Antibody mutations against a streptococcal LiaF-like domain

The target is the cell wall-active antibiotics response LiaF-like C-terminal domain-containing protein of Streptococcus oralis, or possibly one domain of it: MEVAFGDAKIYYDNAEMLGDFATLNIEVAFGNATVYVPQHWRVDLKVETSFGAAKADAPVAPTSKTLIIRGEVAFGKLGVVYVK

The starting antibody Fv, with its heavy chain (HC) and light chain (LC) each numbered sequentially: VH: DVQLQESGPSLVKPSQTLSLTCSVTGDSVSVGQWSWIRKFPGNRLEYMGFVFVSGSTYYNPSLKSRISITRDTSKNQYYLDLNSVTTEDTATYYCANNDLDYWGQGTLVTVSA VL: DIVLTQSPATLSVTPGNSVSLSCRASQSVSDFLHWYQQKSHESPRLLIKYASELASGIPSRFSGSGSGTDFTLSINSVETEDFGMYFCQQSYNGQVTFGGGTKLEIK

Predicted starting complex, target first:
Amino acid sequence: MEVAFGDAKIYYDNAEMLGDFATLNIEVAFGNATVYVPQHWRVDLKVETSFGAAKADAPVAPTSKTLIIRGEVAFGKLGVVYVK
Amino acid sequence: DVQLQESGPSLVKPSQTLSLTCSVTGDSVSVGQWSWIRKFPGNRLEYMGFVFVSGSTYYNPSLKSRISITRDTSKNQYYLDLNSVTTEDTATYYCANNDLDYWGQGTLVTVSA
Amino acid sequence: DIVLTQSPATLSVTPGNSVSLSCRASQSVSDFLHWYQQKSHESPRLLIKYASELASGIPSRFSGSGSGTDFTLSINSVETEDFGMYFCQQSYNGQVTFGGGTKLEIK
């Protein structure tokens, strides 16, 4: 379980997903949380929001790898950014 | 339509625990985030804390050792317990969803010997 | 902590005129600044989310602007129902804090 306060950055830009799916559990209480992922991943956002927002950019390339992001957003924003 | 209503004592003695109930209708306590806010004399508002859908809590650091927010899903209620109160805890207490767009009417709690 | 300073403390206005209320943060809160109205003996009412997004059911005469540290709530053509207290609130950087409020009253 990840809990984000203020400006939090979570980097998967150099990560390798061993299977086809991985799960990140996150609770965003305040500020911006940004998850950086490789362009060959798809992100599936399954977060609940109260005051906040959650958004993922569209994948830039075909992909067989999926990061599932679960959790809640309270007073913050959750963003997903694909990196080269 | 979500409605919230605070209930509890209007007078509490110093050093005791202030305990309030928020009754929720029009939504389920188990599927939302629920908060407590108080307004001191002189129009100063303080956010006290909330409970996530998961049951995890966030508490204002100024209250962290004294505050507890809990839920009872069978009654569709959630609760505030504030321990070791002083006269400085005299305030109007509001329950609200964590979007802060649905608020209860507020209940004045006076802490006095 | 992030301190929100609202000015003026009291603003007197004749209905039909327009007003602007200021909220200044002691450090950047990005666009995580929200506005509430509280009339006498009522609970607070959300007006504006994220500096400029009008909350559901709020009349279009209300608008918000700003980012970072300087924020403004504007009321175009004040109506008699608009008198009361106005609070800004930030939800950035680990805490939720409120400003001290601006009282809008009839001139």

All structures and effects described here come from computational predictions assessed at the binding interface, and none was measured.

The first variant, LC S91N, changed a serine in CDR-L3. Its contacts were unknown, because the starting antibody had no reliable placement on the target. The variant ranked about the same, and the longer polar side chain left the placement just as uncertain.

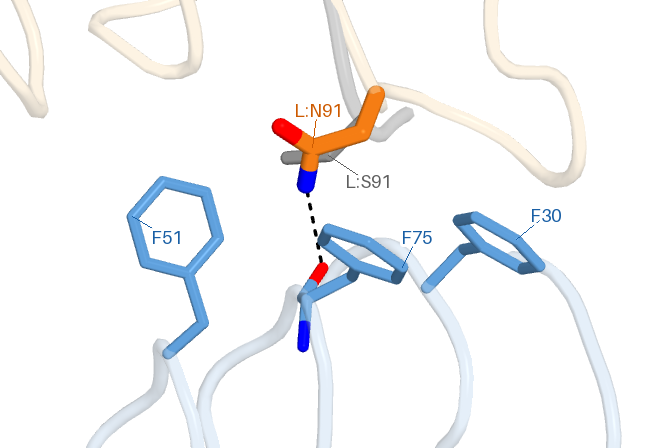
LC S91N near target Phe30, Phe51 and Phe75, with the old side chain in gray, the new one in orange and target residues in blue. In every panel, a dashed line is a polar contact in that particular model; the text follows the consensus of the predictions, so the two can differ.

HC Y58M replaced a CDR-H2 tyrosine, also without known partners, with flexible methionine. The ranking was essentially unchanged, and no clear binding mode emerged.

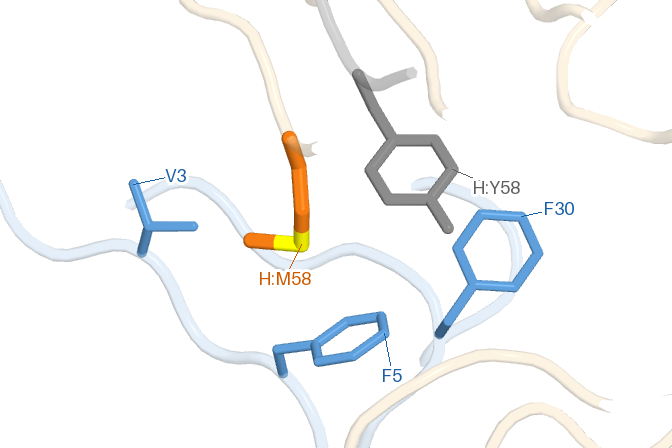
HC Y58M with target Val3, Phe5 and Phe30.

HC N98Y put an aromatic ring in place of a small polar residue in CDR-H3. It ranked worse than the start. With neither antibody docked convincingly, the contacts offered no explanation.

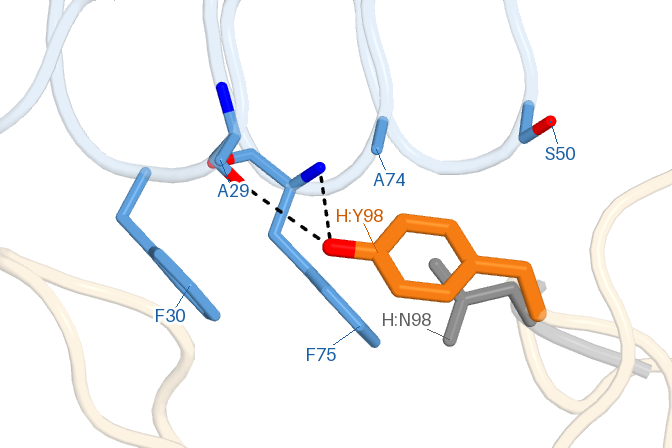
HC N98Y with target Phe30, Ser50 and Phe75.

HC F50Y added a hydroxyl to a CDR-H2 phenylalanine whose partners were unresolved. This was predicted to destabilize the complex. Burying a hydroxyl without a hydrogen bond is costly, but the pose remained too uncertain to test that idea.

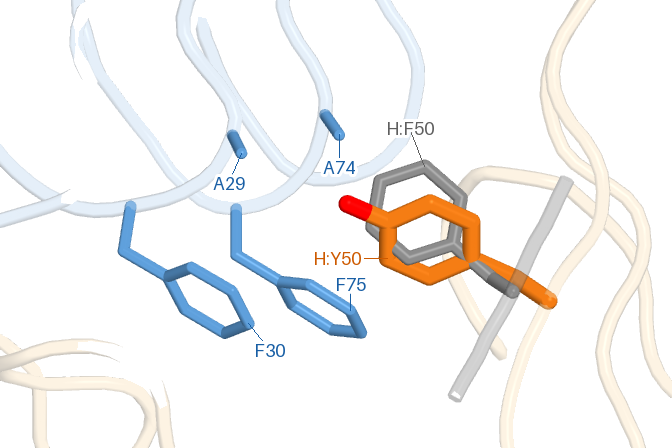
HC F50Y with target Ala29, Phe30, Ala74 and Phe75.

LC G94W exchanged a CDR-L3 glycine, again with no assignable contacts, for tryptophan. It ranked better and became the best design so far. The antibody now had a credible pose, with LC Trp94 against target Phe5. The indole probably supplied a hydrophobic surface that glycine could not.

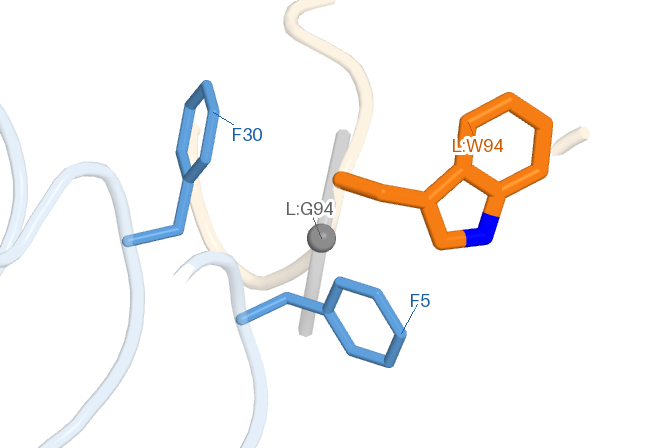
LC G94W with target Phe5 and Phe30.

On that background came HC F52P, at a CDR-H2 ring that lay across target Glu27, Ala29, Glu72 and Ala74. The variant ranked far worse and lost its defined pose. Proline likely covered little of that patch, and its rigid backbone may have distorted the loop.

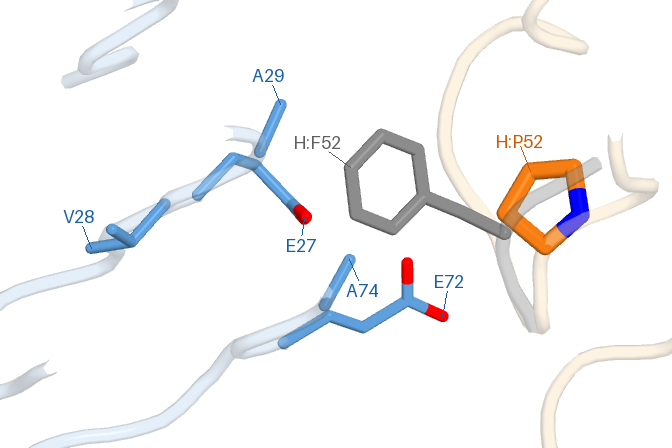
HC F52P with target Glu27, Ala29, Glu72 and Ala74.

Two mutations were combined in HC S56Y/LC F32H. HC Ser56 in CDR-H2 only grazed target Glu27, while LC Phe32 in CDR-L1 rested on target Gly31, Asn32, Gly76 and Lys77. The pair ranked worse, with no dependable pose. Histidine may have covered the flat glycine surface less well, or tyrosine may have crowded Glu27; the effects could not be separated.

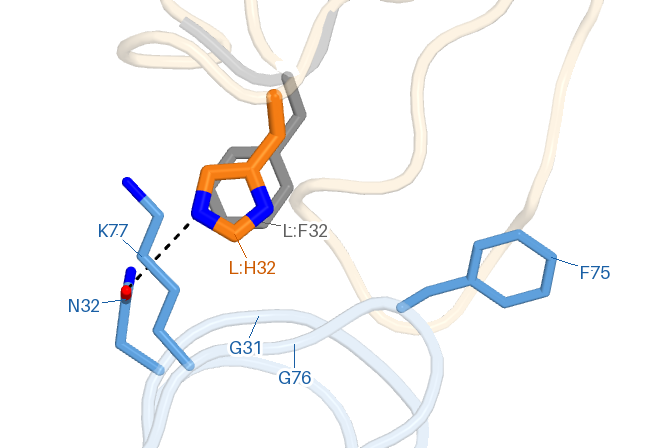
LC F32H with target Gly31, Asn32, Gly76 and Lys77.

HC V53I/LC Q95G altered CDR-H2 and CDR-L3. HC Val53 touched target Glu72 and hydrogen-bonded to it through its backbone, whereas LC Gln95 had no consistent partner. Together the mutations were predicted to stabilize the complex, and both were carried forward. HC Ile53 kept the Glu72 interactions and also reached target Glu48, and LC Gly95 brushed target Phe30.

Neighbors shifted too. HC Phe50 met target Ala29, LC Tyr92 met target Gly31, and LC Ser91 formed a backbone hydrogen bond with that glycine, while HC Gln33 left target Ser50 and HC Phe52 left target Ala74. Isoleucine's extra reach, a more pliable CDR-L3, or both could account for the gain.

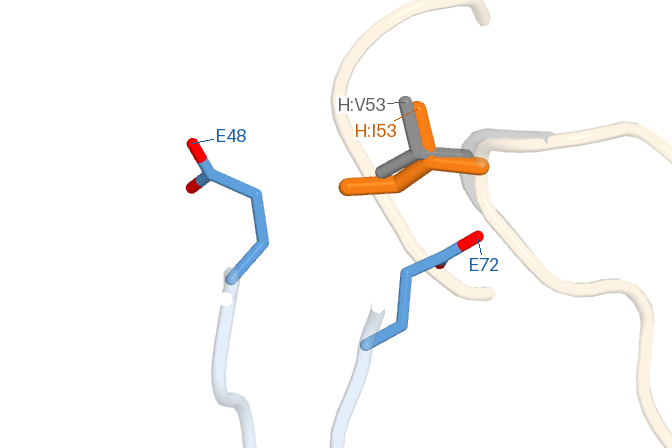
HC V53I with target Glu48 and Glu72.

LC D31N/K49Y removed two charges. LC Asp31 in CDR-L1 formed a salt bridge with target Lys77, and the framework residue LC Lys49 lay against target Phe51 and hydrogen-bonded to its backbone. The ranking fell sharply, and the pose became unreliable. Asparagine cannot form a salt bridge and tyrosine is unlikely to reproduce lysine's geometry, so either could have been responsible.

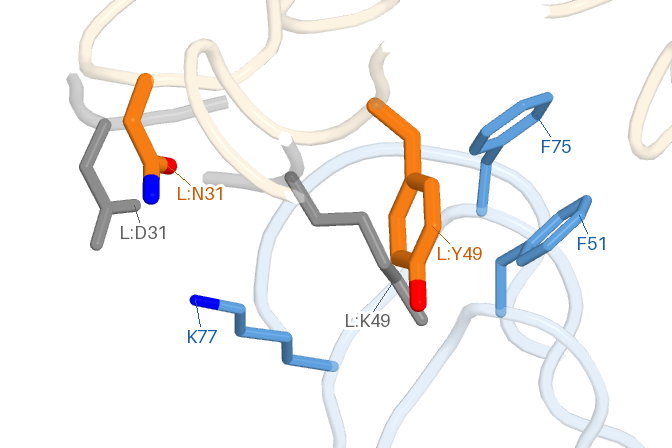
LC D31N/K49Y with target Phe51, Phe75 and Lys77.

HC I53Y revisited the isoleucine beside target Glu48 and Glu72. It was predicted to destabilize the complex greatly, and no clear pose survived. Since valine and isoleucine had both been accommodated, the ring was perhaps too bulky to preserve the backbone hydrogen bond to Glu72.

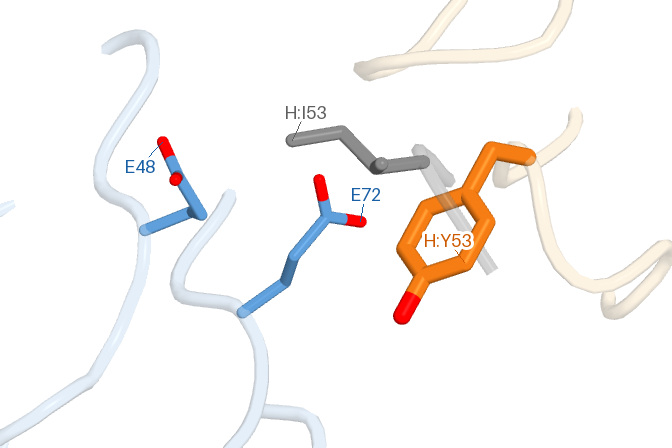
HC I53Y with target Glu48 and Glu72.

In CDR-L2, LC Y50I replaced a tyrosine that contacted target Phe51 and Lys77 and hydrogen-bonded to the backbone of target Phe75. This variant ranked far worse. Isoleucine made only glancing contact with Phe51. LC Asn93 gained a hydrogen bond to the target Gly31 backbone, but HC Phe50, Ser54 and Leu100 lost their contacts with target Ala29, Glu72 and Phe75, respectively. The tyrosine's ring and hydroxyl apparently helped seat both chains.

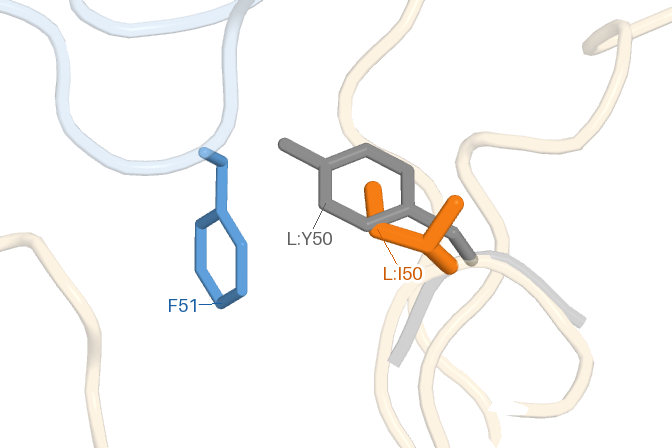
LC Y50I with target Phe51, with the old binder superimposed on the new pose.

LC Y92H changed a CDR-L3 tyrosine that touched target Gly6, Asp7 and Gly31, with a hydrogen bond to Asp7 and a backbone one to Gly6. The ranking held about level, so tyrosine stayed. Histidine retained none of these interactions and merely skimmed target Phe30. The bond from LC Ser91 to Gly31 and the contact from HC Phe50 to Ala29 also disappeared, while HC Phe52 regained Ala74. The contacts do not explain why so much loss cost so little.

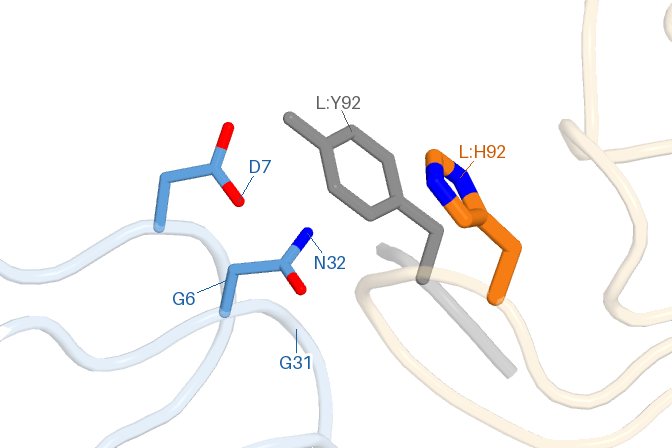
LC Y92H with target Gly6, Asp7 and Gly31.

Next door, LC N93K replaced an asparagine that hydrogen-bonded to the target Gly6 backbone. It made no appreciable difference to the ranking and was not kept. Lysine leaned on Gly6 without the bond. HC Gln33 and Phe52 recovered their earlier contacts, while HC Phe50 left Ala29, and HC Asp99 and LC Ser91 lost hydrogen bonds to the backbones of target Phe51 and Gly31. These changes may have roughly canceled out.

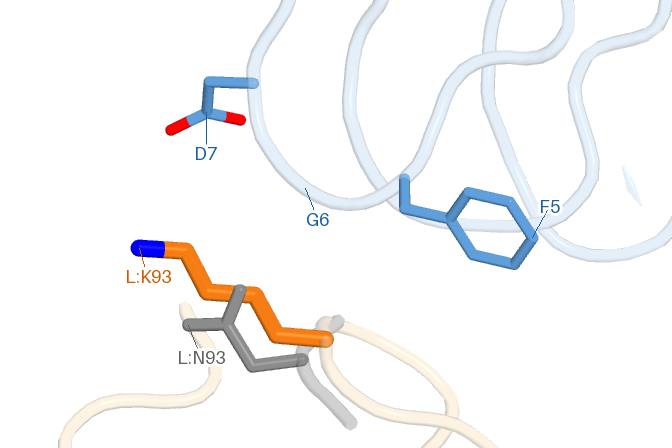
LC N93K with target Phe5, Gly6 and Asp7.

LC H34M/W94Y changed LC His34 in CDR-L1, which sat against target Phe51, and LC Trp94, which by then touched target Phe5 only lightly. A large destabilization of the complex was predicted. Methionine still contacted Phe51, but tyrosine found no lasting partner, and LC Lys49 and Ser91 lost their hydrogen bonds to the target backbone. Either a reshaped pocket around Phe51 or the smaller ring at LC position 94 could have been the cause.

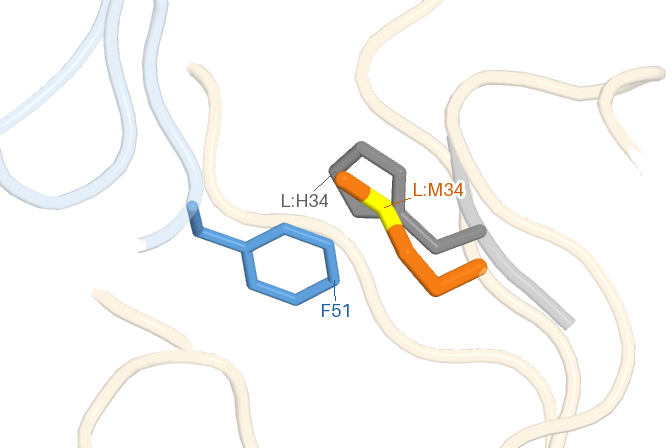
LC H34M with target Phe51.

HC S35N/I53M enlarged a CDR-H1 serine at the fringe of target Phe75 and replaced the isoleucine next to target Glu48 and Glu72. The pair ranked far worse and could not be placed reliably. Asparagine may have crowded Phe75, or unbranched methionine may have supported CDR-H2 poorly, but neither was tested alone.

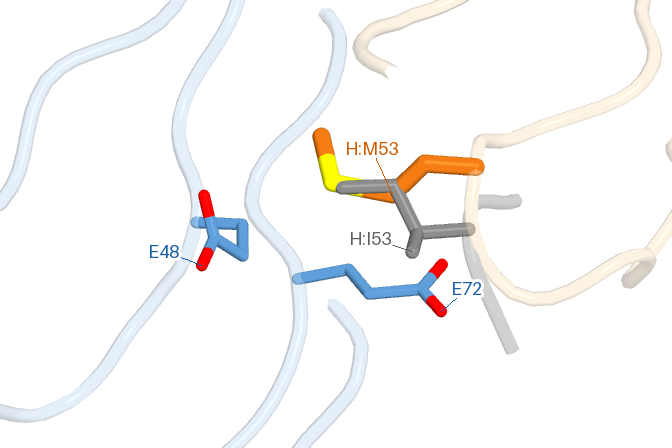
HC I53M with target Glu48 and Glu72.

HC Y58V shortened the CDR-H2 tyrosine that now rested on target Phe30. It ranked better and was kept. Valine contacted target Phe5 and Ala29 instead, and HC Phe52 extended its contacts to target Val28. A compact side chain may have let the loop settle closer. Methionine had been neutral here, though it is longer and was tried before the antibody had a defined pose.

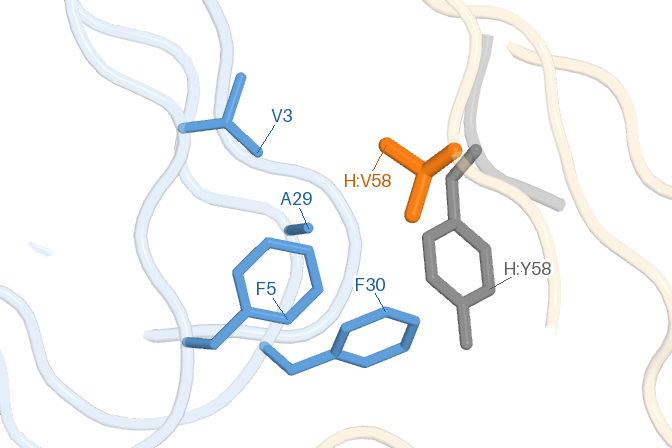
HC Y58V with target Phe5, Ala29 and Phe30.

The best design overall carried HC V53I/Y58V and LC G94W/Q95G. It ranked far better than the start, with a moderately confident predicted interface: VH: DVQLQESGPSLVKPSQTLSLTCSVTGDSVSVGQWSWIRKFPGNRLEYMGFVFISGSTVYNPSLKSRISITRDTSKNQYYLDLNSVTTEDTATYYCANNDLDYWGQGTLVTVSA VL: DIVLTQSPATLSVTPGNSVSLSCRASQSVSDFLHWYQQKSHESPRLLIKYASELASGIPSRFSGSGSGTDFTLSINSVETEDFGMYFCQQSYNWGVTFGGGTKLEIK

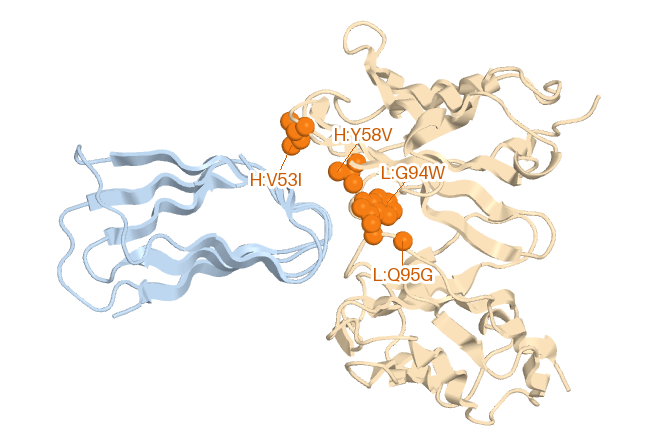
The final complex, with the target in pale blue, the antibody in pale orange and the side chains that differ from the start as orange spheres.

The predictions favor a binder that surrounds the target's loop phenylalanines with aromatic and aliphatic side chains. LC Trp94 and HC Val58 covered target Phe5, and LC Trp94, LC Val96 and HC Phe50 met Phe30. HC Tyr47, Phe50, Asn98 and Leu100 enclosed Phe75, while LC His34, Leu46, Lys49 and Tyr50 joined HC Leu100 around Phe51. Rings appeared especially valuable at HC position 52 and LC positions 50 and 94, whereas compact, branched side chains suited HC positions 53 and 58.

The modelled polar anchors were LC Asp31 opposite target Lys77, the CDR-H2 backbone and serines opposite target Glu27 and Glu72, and the hydrogen bonds from LC Lys49 and Tyr50 to the target backbone. LC positions 92 and 93 each tolerated a substitution. The predictions argue against proline at HC position 52, isoleucine at LC position 50, and tyrosine at HC position 53 or, with less structural evidence, HC positions 50 and 98. They also disfavor removing the charges at LC positions 31 and 49 together.